# A predicted antibody interface on glyceraldehyde-3-phosphate dehydrogenase

The target is glyceraldehyde-3-phosphate dehydrogenase from Bacteroidota, and the binder is an antibody Fv.

Target sequence: MKKIAINGFGRIGRAALKIITETADLEVVGINDLMSIENAAYLLKYDSNYGKYEKDVRIEGDTIVVDGKMVKYTSIREIEKLPWKDIKRISL

Starting design, heavy and light chains, each numbered sequentially from its first residue: VH: EVQLQESGAELMKPGASVKISCKATGYTSISYAMEWIKQRPGHSLEWIGEIFPANGRAYYNEKVKGKVTFTADASSNTAYMQLSSLTSEDSAVYYCARRYNSRSYWGQGTTLTVSS VL: DIELTQSPATLSVTPGDSVSLSCRASQSIGKSLHWYQQKSHESPRLLIKYATRLMSGIPSRFSGSGSGTDFTLSINSVETEDFGVYFCQQKFKPPYTFGGGTKLDIK

Every structure and every effect on binding described here was computed, not measured.

## Heavy CDR-H3 beside Thr21 to Leu26

The first design combined heavy Ser102→His/light Ser32→His. In the starting design, heavy Ser102 only grazed the target's Thr21 and Glu22, and light Ser32 sat at the edge of Glu54. The pair was predicted to be harmless but no improvement, so the working design stayed as it was. Heavy His102 gained side-chain hydrogen bonds to the backbones of Thr21 and Thr23, and light His32 gained one to the backbone of Glu54. Elsewhere, heavy Ser29 lost its hydrogen bond to Glu27 and heavy Arg99 its salt bridge with Asp67, which may have offset the gains.

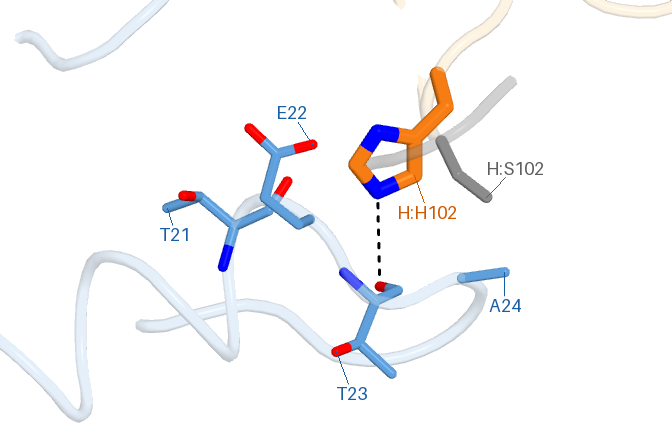
Close-up of heavy Ser102→His (old side chain gray, new one orange) with target residues Thr21, Glu22, Thr23 and Ala24 in blue. Each close-up shows one of several predicted models, with close polar atoms joined by dashes; the description keeps to bonds found in a majority of the models.

Next came heavy Tyr32→Val/heavy Asn101→Asp. Tyr32 packed against the target's Lys69, while the Asn101 side chain hydrogen-bonded to the backbones of Thr23, Ala24 and Leu26. Predicted binding was essentially unchanged, and neither substitution was kept. Val32 still packed against Lys69. Asp101 lay close to Glu22, a pairing of like charges, and light Lys49 lost its salt bridge with that same glutamate. The contacts do not explain why this cost so little.

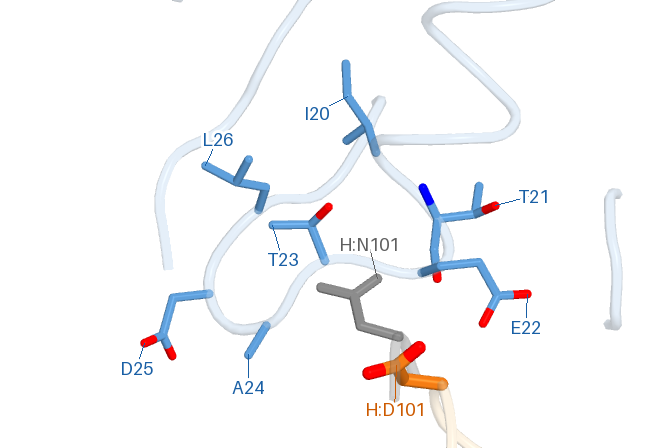
Close-up of heavy Asn101→Asp with target residues Ile20, Thr21, Glu22, Thr23, Ala24, Asp25 and Leu26.

## Light chain beside Glu22, Glu54 and Asp56

A single substitution followed, light Ser32→Glu, at the CDR-L1 position that grazed Glu54. Predicted binding was weaker, and the serine stayed. Glu32 formed a salt bridge with the target's Lys45 but also sat near Asp56. Repulsion between the two acids probably outweighed the new attraction.

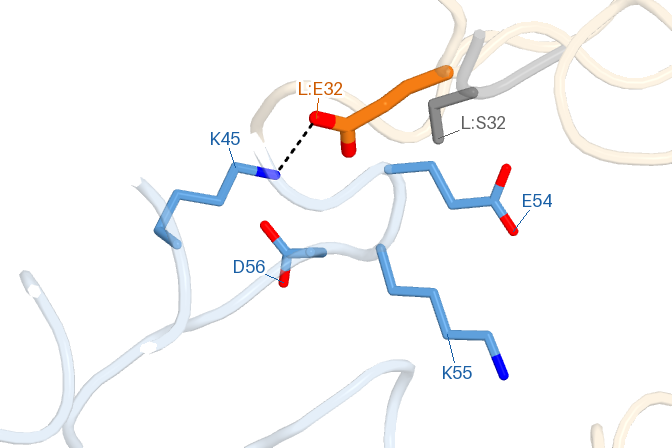
Close-up of light Ser32→Glu with target residues Lys45, Glu54, Lys55 and Asp56.

In CDR-L2, light Arg53 bridged two target acids, Glu22 and Glu54, and the next design carried light Arg53→Lys. This was predicted to make no real difference, and the arginine was retained. Lys53 kept the salt bridge with Glu54 and lost the one with Glu22. A positive charge here may matter more than which basic residue supplies it.

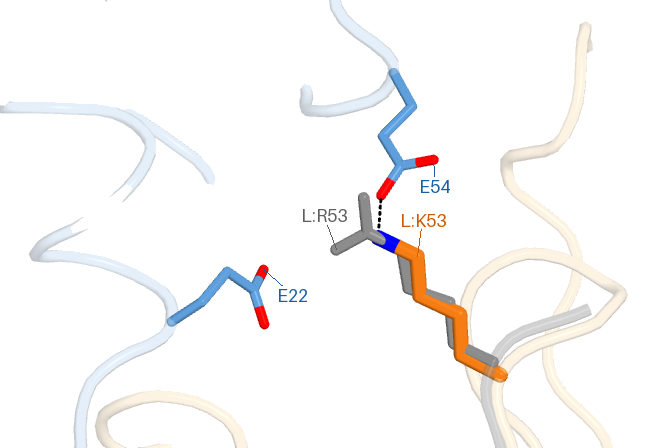
Close-up of light Arg53→Lys with target residues Glu22 and Glu54.

## Heavy CDR-H1 and CDR-H2 over Glu27, Gly68, Lys69 and Met70

The next design joined heavy Tyr32→Lys/heavy Phe52→Trp. Tyr32 packed on Lys69, and Phe52 in CDR-H2 packed on Val65, Gly68 and Met70. The combination was predicted to be severely harmful and was dropped. The model gave no trustworthy placement for the variant, so its contacts cannot be described. Lys32 would bring a positive charge towards Lys69, a plausible problem, but this design alone cannot separate the two changes.

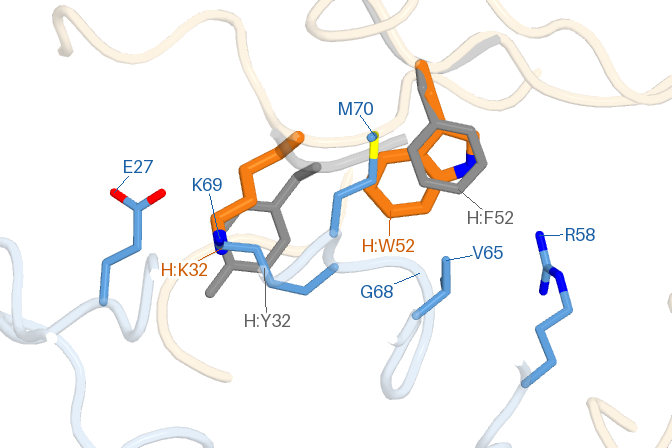
Close-up of heavy Phe52→Trp and Tyr32→Lys, laid onto the earlier design's pose, with target residues Glu27, Arg58, Val65, Gly68, Lys69 and Met70.

Another pair was heavy Ala33→Phe/light Phe92→Pro. Heavy Ala33 made a backbone-to-backbone hydrogen bond with Gly68, while light Phe92 scarcely met Asp56. The pair was expected to reduce affinity, and the working design was unchanged. Again the predicted placement was too uncertain to read contacts from. Phenylalanine is far larger than alanine, so crowding at position 33 is one possibility, but the proline could equally have contributed.

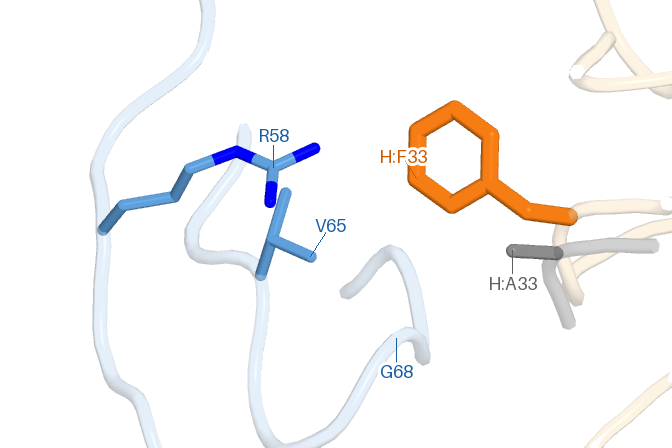
Close-up of heavy Ala33→Phe with target residues Arg58, Val65 and Gly68.

Heavy Tyr32→Asp was then paired with light Tyr96→Lys. Heavy Tyr32 still packed on Lys69, and light Tyr96 hydrogen-bonded to Asp56 and Arg58. The two together were predicted to be harmless, with no gain to carry forward. Asp32 formed a salt bridge with Lys69 while sitting near Glu27, and light Lys96 came close to Arg58, another like charge. Favorable and unfavorable charge effects may roughly have cancelled.

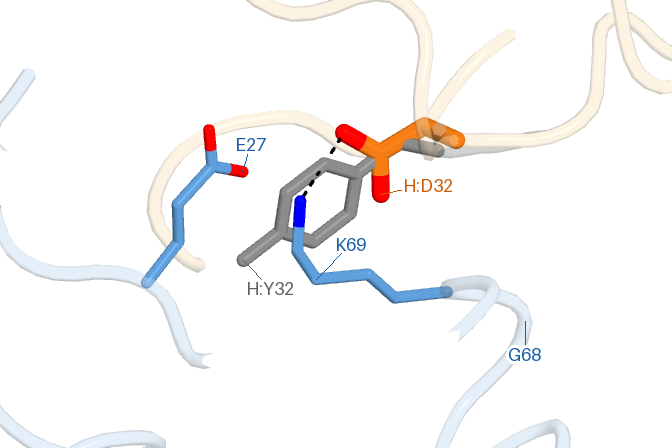
Close-up of heavy Tyr32→Asp with target residues Glu27, Gly68 and Lys69.

Heavy Tyr32→Lys was also modelled by itself, replacing the ring that packed on Lys69. Predicted binding was far weaker, and the tyrosine stayed. No reliable placement emerged here either. Repulsion from Lys69 is a reasonable inference, consistent with valine and aspartate having been tolerated at this position in paired designs. The result also shows that Lys32 is enough to cause a large predicted loss, leaving the effect of Trp52 unknown.

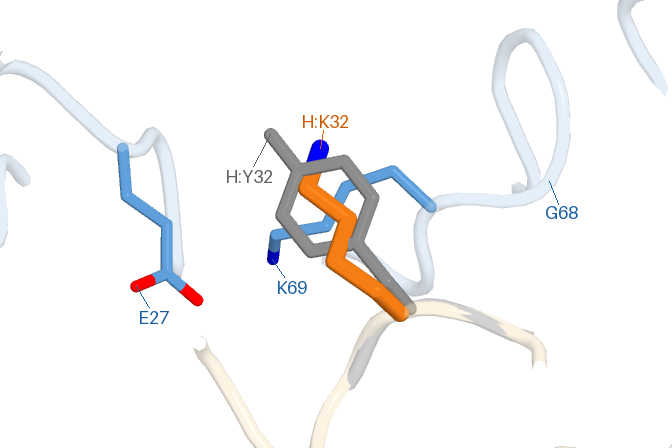
Close-up of heavy Tyr32→Lys, laid onto the earlier design's pose, with target residues Glu27, Gly68 and Lys69.

One residue earlier, heavy Ser31 packed on Lys69 and shared a backbone-to-backbone hydrogen bond with Met70. The next design carried heavy Ser31→Leu/light Phe92→Ser, the latter at the position that scarcely met Asp56. Together they were expected to enhance affinity, and both entered the working design. Leu31 kept the backbone hydrogen bond and packed on Val29, Lys69 and Met70, while light Ser92 still made only marginal contact. The added nonpolar surface against Val29 and Met70 is a likely contributor, though the two substitutions were never separated.

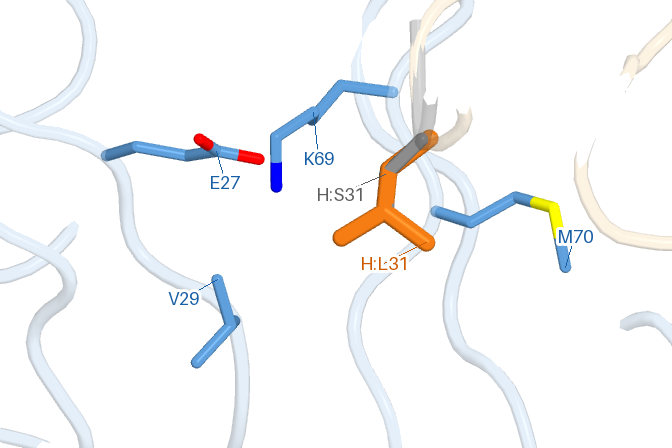
Close-up of heavy Ser31→Leu with target residues Glu27, Val29, Lys69 and Met70.

## Around Glu54, Arg58 and Asp67

In CDR-L3, light Lys91 lay at the fringe of Asp56 and Asp67, and the next design replaced it through light Lys91→Leu. Predicted binding hardly moved, so the lysine remained for the time being. Leu91 stayed just as peripheral, near Asp56 only. Heavy Ser102 and light Tyr50 gained hydrogen bonds to the target's Lys55, while heavy Asn101 lost one to the backbone of Leu26. With so little contact at position 91, a small effect is unsurprising.

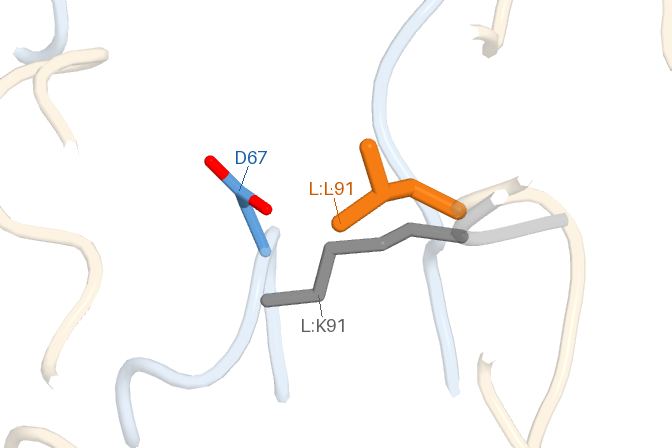
Close-up of light Lys91→Leu with target residue Asp67.

Two charged residues changed together in heavy Glu50→Pro/light Arg53→Tyr. Heavy Glu50 formed a salt bridge with Arg58, and light Arg53 bridged Glu22 and Glu54. The design was predicted to be strongly harmful and was not adopted. Pro50 made no lasting contact with the target, and Tyr53 only skimmed Glu54. Loss of the salt bridges probably explains much of the damage, but how it divides between the two positions is unknown.

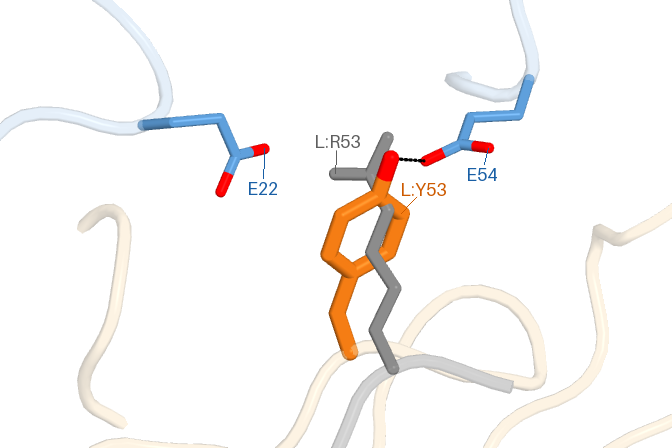
Close-up of light Arg53→Tyr with target residues Glu22 and Glu54.

Light Tyr50 packed on Glu54 and Lys55 and hydrogen-bonded to Asp67. The substitution light Tyr50→Leu was predicted to be harmful, and the tyrosine was kept. Leu50 packed on Glu54 alone. A nonpolar leucine side chain cannot replace the tyrosine's hydrogen bond, which likely accounts for part of the loss.

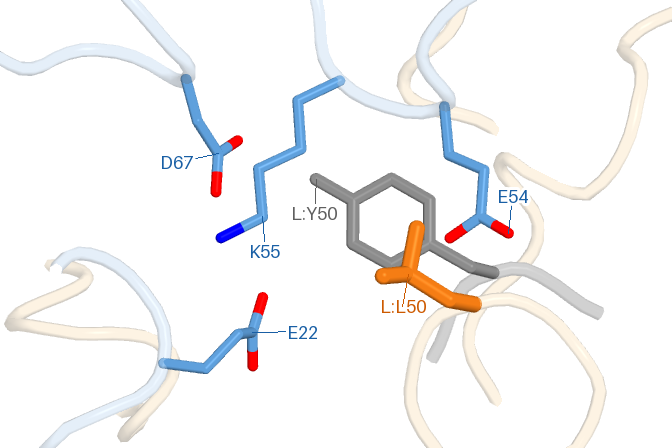
Close-up of light Tyr50→Leu with target residues Glu22, Glu54, Lys55 and Asp67.

## Heavy chain at Glu60 and Lys69

In CDR-H2, heavy Arg57 had a salt bridge with Glu60 in the starting design, but in the working design it touched Glu60 and Gly61 only lightly. With heavy Arg57→Glu, predicted binding was weaker, and the arginine was retained. Glu57 held no stable contact with the target, and heavy Tyr27 lost its hydrogen bond to Glu27. Placing an acid near Glu60 probably introduced repulsion where there had been attraction.

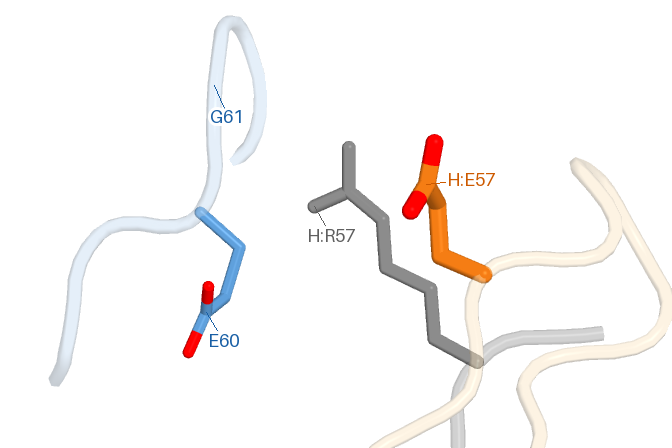
Close-up of heavy Arg57→Glu with target residues Glu60 and Gly61.

Heavy Tyr32, by now packing on both Glu27 and Lys69, changed again in heavy Tyr32→Phe/light Lys91→Leu. This pair was expected to enhance affinity, and both substitutions joined the working design. Phe32 packed on the same two target residues. Leu91 had made little difference alone on this same background, so Phe32 is the likelier source of the gain, although a combined effect remains possible. Phenylalanine keeps the aromatic ring and drops a hydroxyl that had no modelled hydrogen bond to the target.

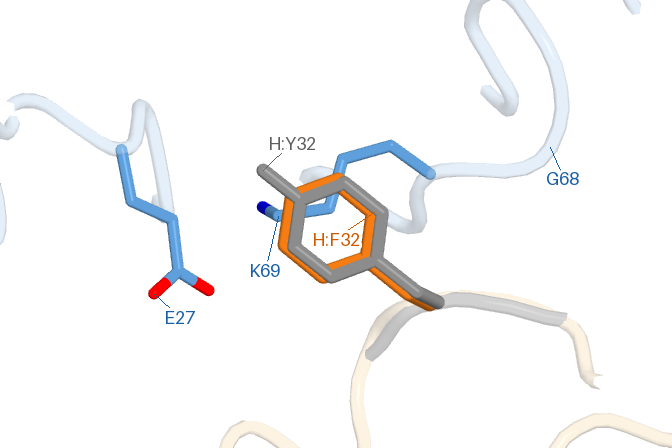
Close-up of heavy Tyr32→Phe with target residues Glu27, Gly68 and Lys69.

## Light residues 32 and 92, and heavy residue 100

The light chain was next altered by light Ser32→Gly/light Ser92→Arg. The Ser32 side chain had come to hydrogen-bond to the backbone of Glu54, and Ser92 lay at the margin of Asp56. Predicted binding was weaker, and both serines stayed. Gly32, with no side chain to hydrogen-bond, made only slight contact with Glu54, while Arg92 came close to Lys45 and Lys52. The lost bond, the like charges or both could be responsible.

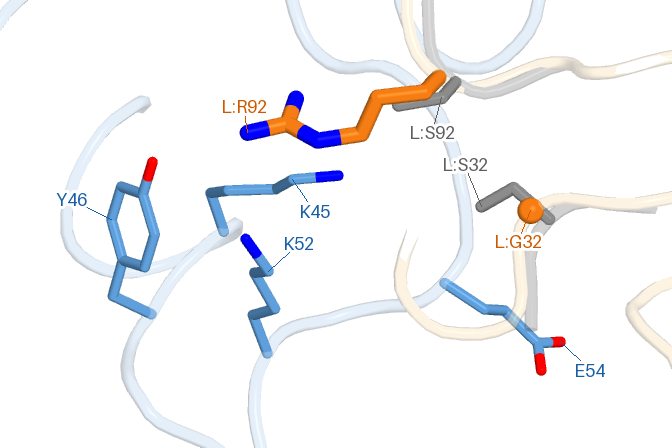
Close-up of light Ser92→Arg and Ser32→Gly with target residues Lys45, Tyr46, Lys52 and Glu54.

In CDR-H3, heavy Tyr100 packed on Met1, and its side chain hydrogen-bonded to the backbone of Ala24. The design with heavy Tyr100→Ile was predicted to be helpful, and the isoleucine was carried forward. Ile100 had no lasting contact with the target, while heavy Tyr27 began to pack on Glu27. These contacts do not explain the improvement.

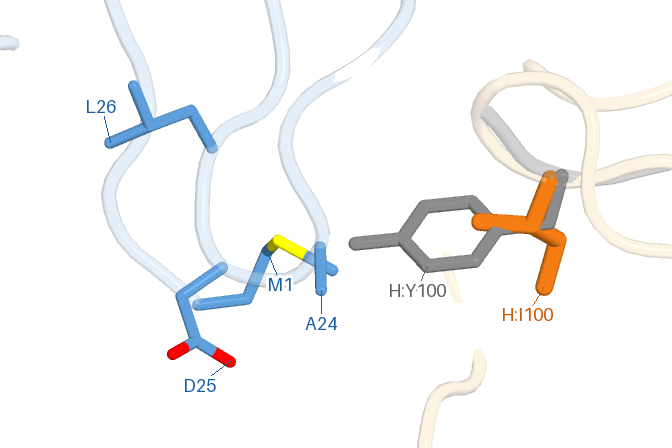
Close-up of heavy Tyr100→Ile with target residues Met1, Ala24, Asp25 and Leu26.

## The final design

The best design overall was this last one, with heavy Leu31, Phe32 and Ile100 and light Leu91 and Ser92. Its predicted binding was far stronger than that of the starting design.

Final design, heavy and light chains: VH: EVQLQESGAELMKPGASVKISCKATGYTSILFAMEWIKQRPGHSLEWIGEIFPANGRAYYNEKVKGKVTFTADASSNTAYMQLSSLTSEDSAVYYCARRINSRSYWGQGTTLTVSS VL: DIELTQSPATLSVTPGDSVSLSCRASQSIGKSLHWYQQKSHESPRLLIKYATRLMSGIPSRFSGSGSGTDFTLSINSVETEDFGVYFCQQLSKPPYTFGGGTKLDIK

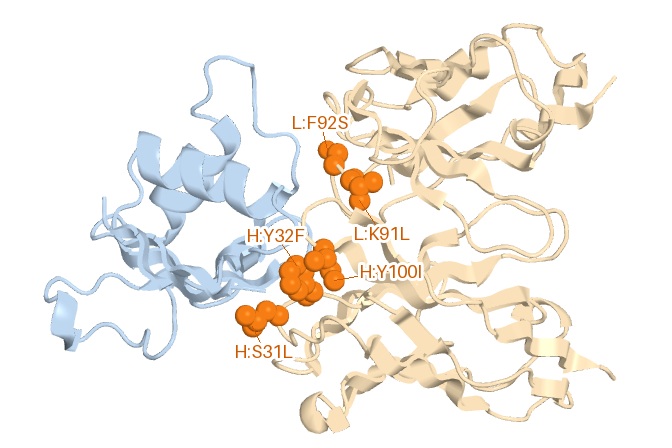
The whole final complex, target pale blue and binder pale orange, with the side chains that differ from the start shown as orange spheres.

## What this target wants from a binder

The predictions favor a nonpolar and aromatic heavy-chain surface over Glu27, Val29, Lys69 and Met70. Leucine at heavy 31 and phenylalanine at heavy 32 suit it, although each arrived with a light-chain change. Position 32 tolerated valine and aspartate in paired designs, but lysine is the clear choice to avoid. Heavy Ala33 and Phe52 are best left alone, since their replacements appeared only in harmful pairs and were never judged separately.

Around this patch, charges should complement the target. Heavy Arg57 belongs opposite Glu60, where glutamate was predicted to be harmful. Heavy Glu50 pairs with Arg58, and its loss accompanied a large predicted decline, though light Arg53 changed too. At light 53, lysine did about as well as arginine, which points to a basic side chain facing Glu54.

Light Tyr50 should keep both its ring and its hydrogen bond to Asp67. Light 32 favors a small polar residue such as serine. Glutamate was unfavorable there, histidine was harmless in a pair, and glycine's own effect is unresolved. Light 91 is permissive, and light 92 accepts serine, while arginine there is a risk near Lys45 and Lys52.

In CDR-H3, isoleucine at heavy 100 is favored for reasons the contacts do not reveal. Heavy Asn101 offers useful hydrogen bonds to the target's backbone, but the harmless pair containing Asp101 suggests it is not strictly required.